# Minibinder variants against a bacterial acyl-CoA-binding protein

The target was a bacterial acyl-CoA-binding protein (ACBP).

Target sequence: MVTDQEFQQAVSQSQQLSKRPSNEELLKLYALYKQATEGDVKGERPGGFDFKAMAKYGAWEEQKGKSAEQAKQEYVALVSGLQQRLG

Starting binder: MEEILKWLENAEIKNIEDAEKYLEVVARFVVELAKNGGSKEIFEKVYPILKEKFEKYIKRVEEEGKAITEEFDDVSIEYDYLLKVLKKLINQ

Computed backbone of the complex, before any changes:
Amino acid sequence: MVTDQEFQQAVSQSQQLSKRPSNEELLKLYALYKQATEGDVKGERPGGFDFKAMAKYGAWEEQKGKSAEQAKQEYVALVSGLQQRLG
Amino acid sequence: MEEILKWLENAEIKNIEDAEKYLEVVARFVVELAKNGGSKEIFEKVYPILKEKFEKYIKRVEEEGKAITEEFDDVSIEYDYLLKVLKKLINQ
């Protein structure tokens, strides 16, 4: 399906968009990247006032159960759509 | 109490370091107030102050046309989450 080269190219392209994606889209890119490269969410759920960590953990948690292959495919597709809309 | 609200109103967010500090101060205040019984009235005062200050900063960064950094994405994400927390606390 998606080669490692295609995935890594999408990662590079996500960092070169002309306009900024929404925060929801940024979190989804993060989450799919983590699912693709590290698998299901792991580590302690962050607490206290570290809201950035909480948001990232929650987004990664939403991807739980996806295979690395599926997460890579979704990542590439998301970046492709962002490139068409945001350049 | 009134000292922190004055600080929030008067602080200026000029750069990423200011933004990170501003969010830390607000987050600590909100969490500590919630732990001590909370106050819908105070959360309702904090919400528009935070929103006005941070939206002004975000708009300025976007208008400057500089490359978007991971640090900016991180503070923007944290800001959204903090607004959601405040809204939830207000509506309890």

All structures and binding effects described here were computed, and none was measured.

## The target's Phe51 and Arg20

The first variant combined Ala27 to Ile with Leu82 to Glu in the binder, and predicted affinity fell sharply. Both original residues had rested against the target's Phe51, and the variant had no reliable bound model. Added bulk may have crowded that ring, or a charge may have suited its nonpolar surface poorly.

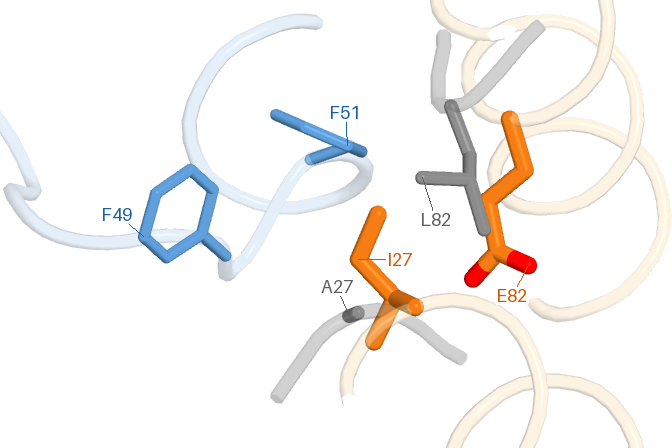
Ala27 to Ile and Leu82 to Glu near the target's Phe49 and Phe51, with old side chains gray, new ones orange and target residues blue. In every panel, a dashed line is a polar contact in that particular model; some don't hold up in repeat predictions, and the text doesn't count them.

With Asp73 to Glu and Val85 to Ala, the modelled interaction got much weaker. Asp73 had formed a salt bridge with the target's Arg20 and touched its Leu26, while Val85 met its Phe51. No dependable pose emerged. Glu kept the charge, so its extra length or Ala's smaller surface may have been responsible.

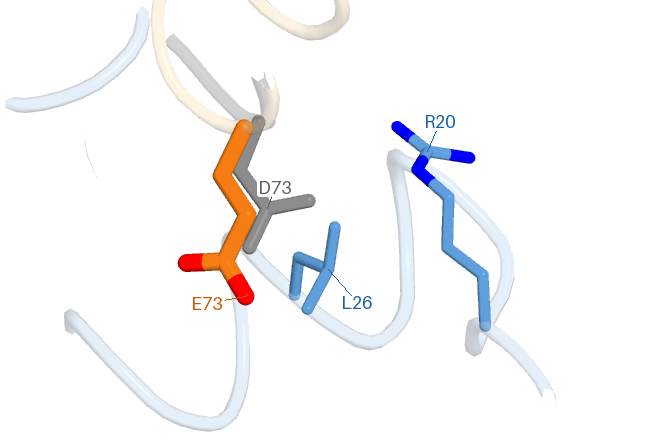
Asp73 to Glu beside the target's Arg20 and Leu26.

Ile68 to Phe, together with Leu82 to Met, was predicted to bind more tightly. In a binder loop, Ile68 had touched only the target's Arg20, whereas the broader Phe ring also covered Ser18 and Lys19. Met82 kept the contact with the target's Phe51, though binder Ser76 lost its hydrogen bond to Arg20. Wider loop coverage plausibly helped, but neither replacement was tested alone. This variant became the parent sequence.

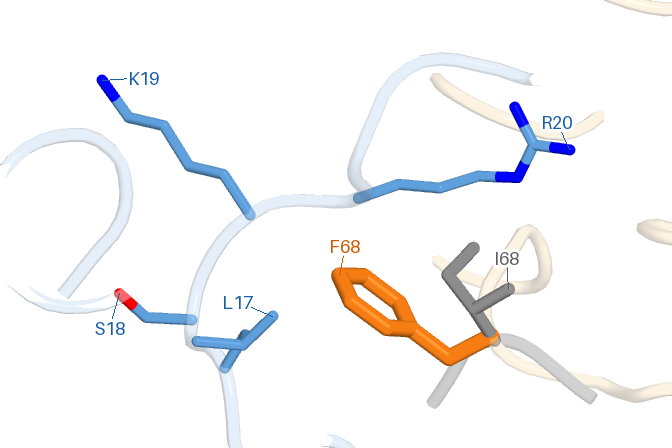
Ile68 to Phe beside the target's Leu17, Ser18, Lys19 and Arg20.

## Around the target's aromatic patch

The modelled interface deteriorated greatly with Ala27 to Leu and Val31 to Thr, both in helix 2. Leu27 still met the target's Phe49 and Phe51, but the more polar Thr31 lost Phe51. Binder Arg28 also came away from Phe49, and binder Phe68 from the target's Ser18, suggesting a shift in how the binder sat.

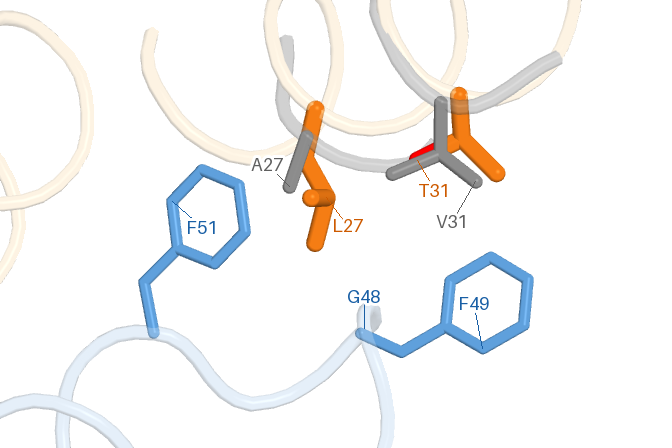
Ala27 to Leu and Val31 to Thr near the target's Gly48, Phe49 and Phe51.

Pairing Ala27 to Ser with Glu78 to Thr lowered predicted affinity. Ser27 kept the target's Phe49 but lost Phe51, and Thr78, in helix 4, kept Phe51 but no longer reached the target's Lys52. A hydroxyl probably suited the aromatic patch less than Ala's methyl, while Thr lacked Glu's reach and charge.

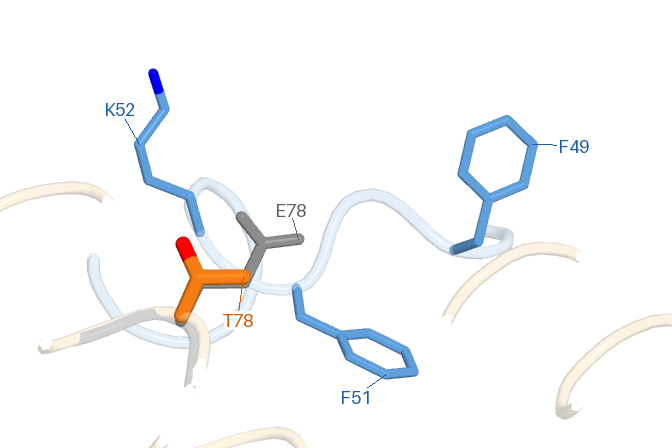
Glu78 to Thr near the target's Phe49, Phe51 and Lys52.

A variant carrying Phe68 to Ala and Tyr81 to Asp was predicted to bind far more weakly. It could not be placed with confidence. Phe68 had covered the target's Ser18 to Arg20 stretch, and Tyr81 had lain across its Phe51, Met54 and Ala55. Removing both rings, with a charge now facing a nonpolar patch, probably cost substantial packing.

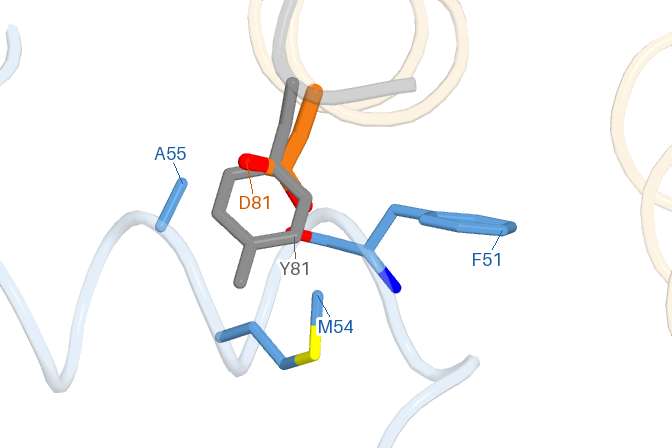
Tyr81 to Asp beside the target's Phe51, Met54 and Ala55.

## The target's Arg20 to Leu27 stretch

Asp73 to Gln with Val85 to Leu weakened the modelled interaction. Neutral Gln73 stayed against the target's Leu26 but gave up the salt bridge to Arg20. Leu85 made fuller contact with the target's Phe51, which Val85 only grazed in this parent sequence, but that apparently did not compensate.

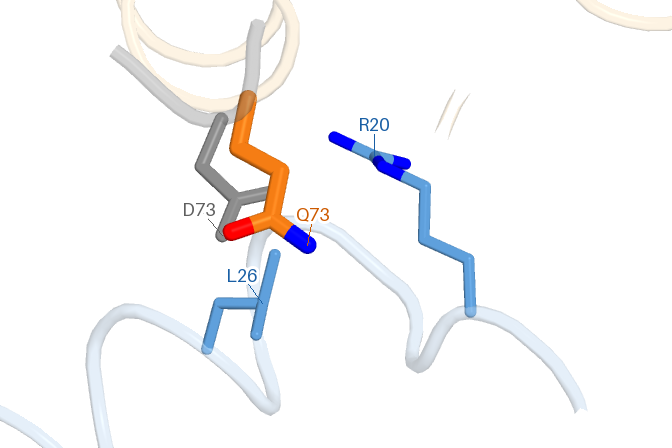
Asp73 to Gln next to the target's Arg20 and Leu26.

Predicted affinity also fell for Phe68 to Leu with Asp73 to Val. Leu68 touched the target's Arg20 without reaching Ser18 or Lys19, and Val73 kept Leu26 but could not form the salt bridge. Arg20 gained hydrogen bonds from binder Ser76 and the backbone of binder Ala67, which seemed insufficient to offset those losses.

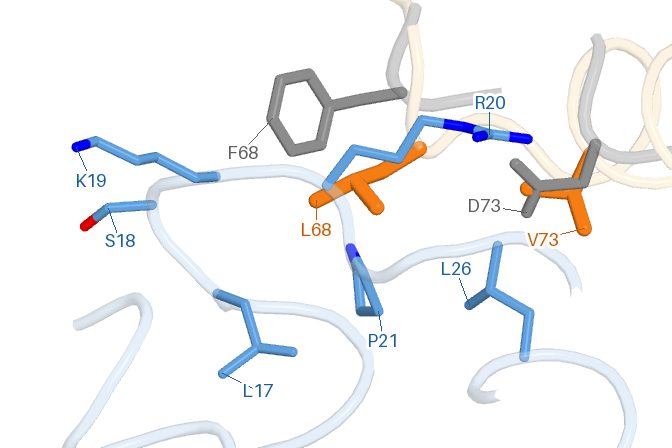
Phe68 to Leu and Asp73 to Val near the target's Leu17, Ser18, Lys19, Arg20, Pro21 and Leu26.

When Ile77 to Gln accompanied Glu78 to Tyr, the modelled interface deteriorated severely. Ile77 had sat against the target's Asn23 and Leu27, and Glu78 against its Phe51 and Lys52. With no trustworthy pose, the cause remained uncertain: a polar amide beside Leu27 and a bulky neutral ring beside Lys52 were both candidates.

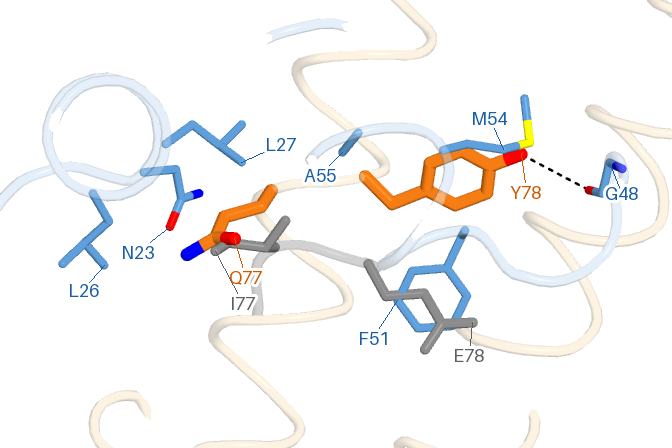
Ile77 to Gln and Glu78 to Tyr near the target's Asn23, Leu26, Leu27, Gly48, Phe51, Met54 and Ala55.

Ser76 to Thr plus Ile77 to Leu was predicted to bind much more weakly. Ser76 had hydrogen-bonded to the target's Asn23, including through a backbone contact, and Ile77 touched the same residue. Both replacements preserved chemical character, yet no convincing complex resulted, suggesting that side-chain shape mattered here.

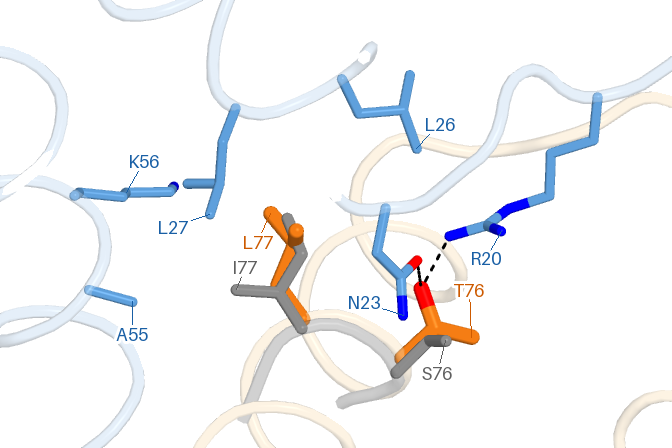
Ser76 to Thr and Ile77 to Leu near the target's Arg20, Asn23, Leu26, Leu27, Ala55 and Lys56.

## The rim and the binder's scaffold

With Met1 to Ser and Phe72 to Tyr, the modelled interaction got stronger. Binder position 1 had no consistent target contact in either form, and Tyr72 lay against the target's Arg20 just as Phe had. A hydroxyl might suit that polar neighbourhood, but the contacts did not explain the gain. Both replacements entered the parent sequence.

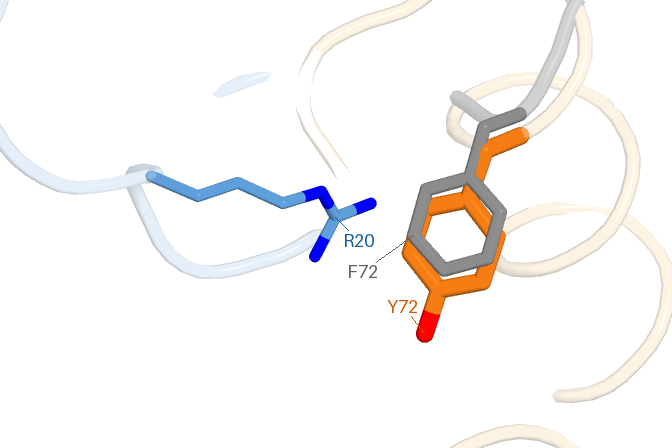
Phe72 to Tyr against the target's Arg20.

Leu50 to Val and Ile58 to Phe, both in helix 3, raised predicted affinity. Neither position made lasting contact with the target before or after, but binder Ser76 regained its hydrogen bond to the target's Arg20. Altered packing within the binder may have adjusted the position of helix 4. This variant became the parent sequence.

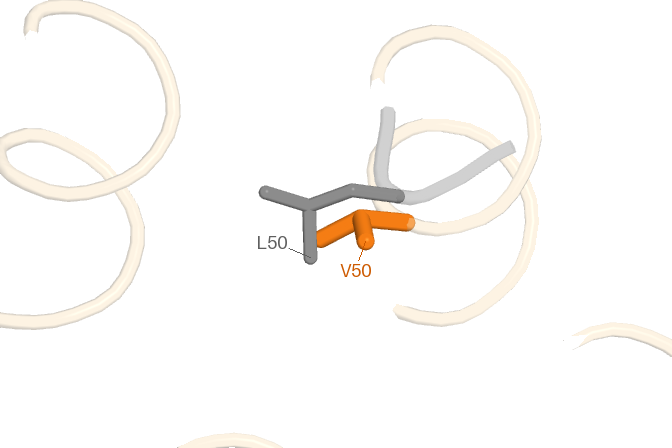
Leu50 to Val in the binder, with no target residue near enough to be shown.

## The binding faces of helices 2 and 4

Glu78 to Asp combined with Tyr81 to Val brought a steep fall in predicted affinity. The binding mode became uncertain. Asp kept the charge but may have been too short to span the target's Phe51 and Lys52, while Val offered far less surface than Tyr to its Phe51, Met54 and Ala55.

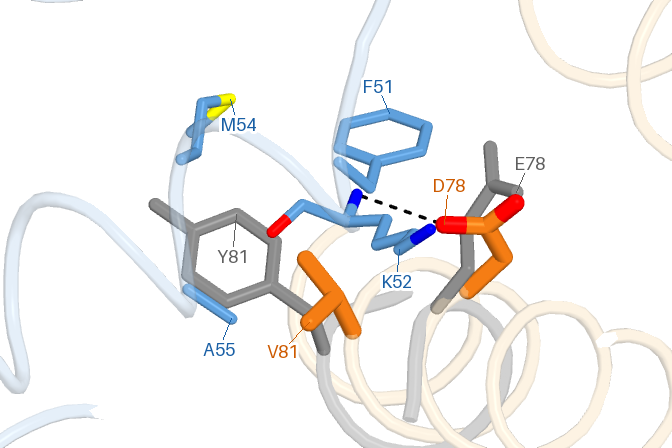
Glu78 to Asp and Tyr81 to Val near the target's Phe51, Lys52, Met54 and Ala55.

The variant with Ala27 to Val and Tyr72 to Phe was predicted to bind more weakly. Val27 still touched the target's Phe49 and Phe51, and Phe72 its Arg20, but binder Ser76 lost its hydrogen bond to Arg20. This fitted a preference for Tyr72, although extra bulk at position 27 could equally have been responsible.

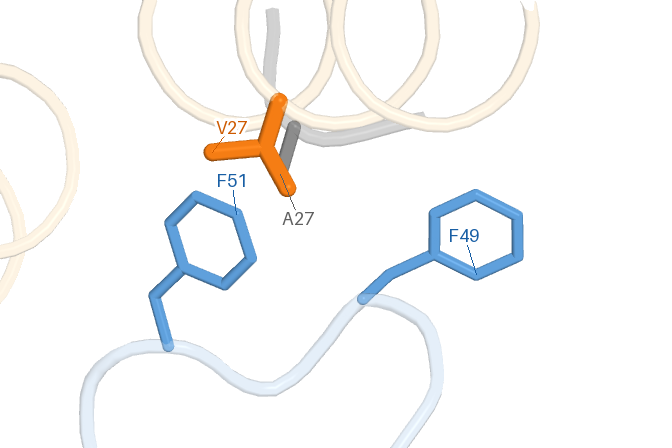
Ala27 to Val beside the target's Phe49 and Phe51.

For Phe68 to Tyr with Ile77 to Tyr, the modelled interface deteriorated markedly. Phe68, which by now covered only the target's Ser18 and Lys19, gave way to a ring touching Arg20 instead. Tyr77 kept the target's Leu27 and reached Leu26 and Lys56, but left Asn23. Binder Asp73 lost its Leu26 contact and binder Ser76 a hydrogen bond to Asn23, so the large ring at 77 may have displaced its neighbours.

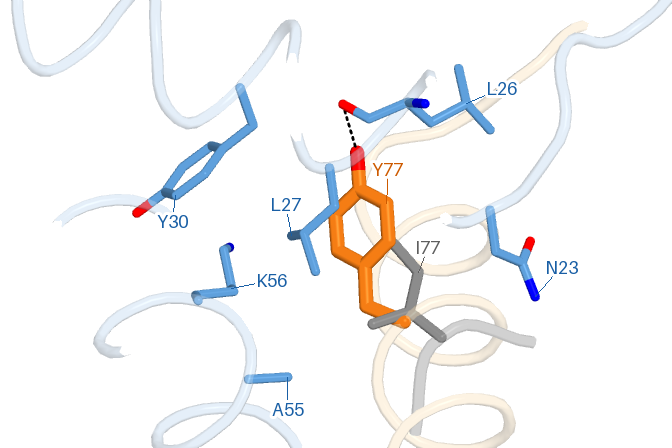
Ile77 to Tyr among the target's Asn23, Leu26, Leu27, Tyr30, Ala55 and Lys56.

Asp73 to Ile and Asp74 to Asn made the modelled interaction far weaker. Ile73 still touched the target's Leu26 and Asn74 its Lys52, but the salt bridges from Asp73 to Arg20 and from Asp74 to Lys52 and Lys56 were gone. Contact without complementary charge appeared inadequate against these basic target residues.

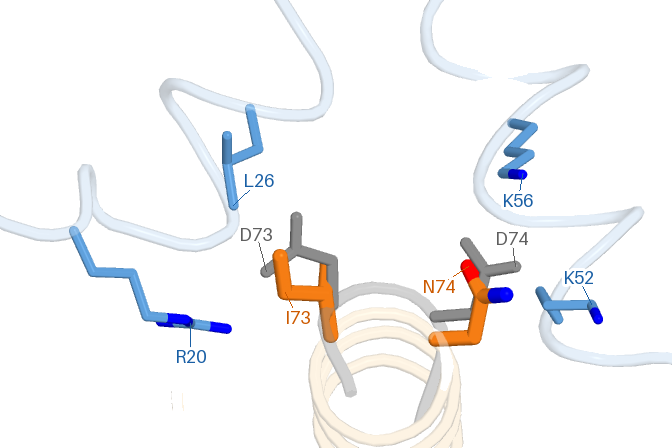
Asp73 to Ile and Asp74 to Asn near the target's Arg20, Leu26, Lys52 and Lys56.

Asp73 to Glu with Val85 to Ala, now made in the updated parent sequence, was again predicted to bind much more weakly. No reliable pose showed what became of Asp73's contacts with the target's Arg20 and Leu26, or Val85's with its Phe51. The intervening replacements had not made this pair tolerable.

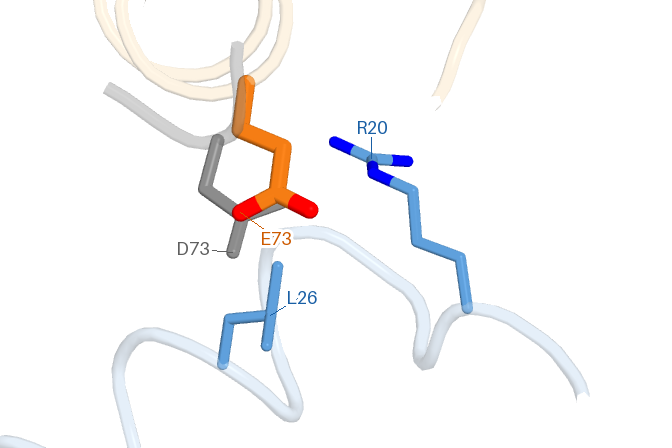
Asp73 to Glu alongside the target's Arg20 and Leu26.

## What the target favored

The best design carried Met1 to Ser, Leu50 to Val, Ile58 to Phe, Ile68 to Phe, Phe72 to Tyr and Leu82 to Met. Its modelled interface was confident, and it was predicted to bind far more tightly than the starting binder.

Final binder: SEEILKWLENAEIKNIEDAEKYLEVVARFVVELAKNGGSKEIFEKVYPIVKEKFEKYFKRVEEEGKAFTEEYDDVSIEYDYMLKVLKKLINQ

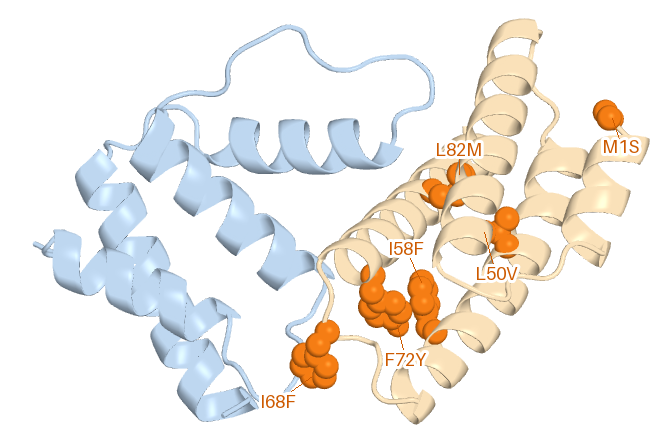
The whole final complex, with the target pale blue, the binder pale orange and side chains that differ from the start as orange spheres.

Replacements always came in pairs, so preferences at single positions remained inferences. Around the target's Phe49 and Phe51, the predictions favored a largely nonpolar binder surface: small Ala27, Val31, Met82 and Val85, with the broad ring of Tyr81 extending over the target's Met54 and Ala55.

The target's basic residues called for acidic partners of suitable length: binder Asp73 for Arg20, and Asp74 for Lys52 and Lys56, with the longer Glu78 lying along Phe51 and Lys52. Near the target's Asn23, the models favored binder Ser76 and Ile77, with Asp80 adding a hydrogen bond. Along the target's Ser18 to Arg20 loop, they favored aromatic cover from binder Phe68 and Tyr72.

The predictions argued against neutralizing or resizing the binder's acids at 73, 74 and 78, enlarging Ala27, adding polarity at 27, 31 or 82, removing the rings at 68 and 81, and reshaping Ser76 or Ile77, even conservatively.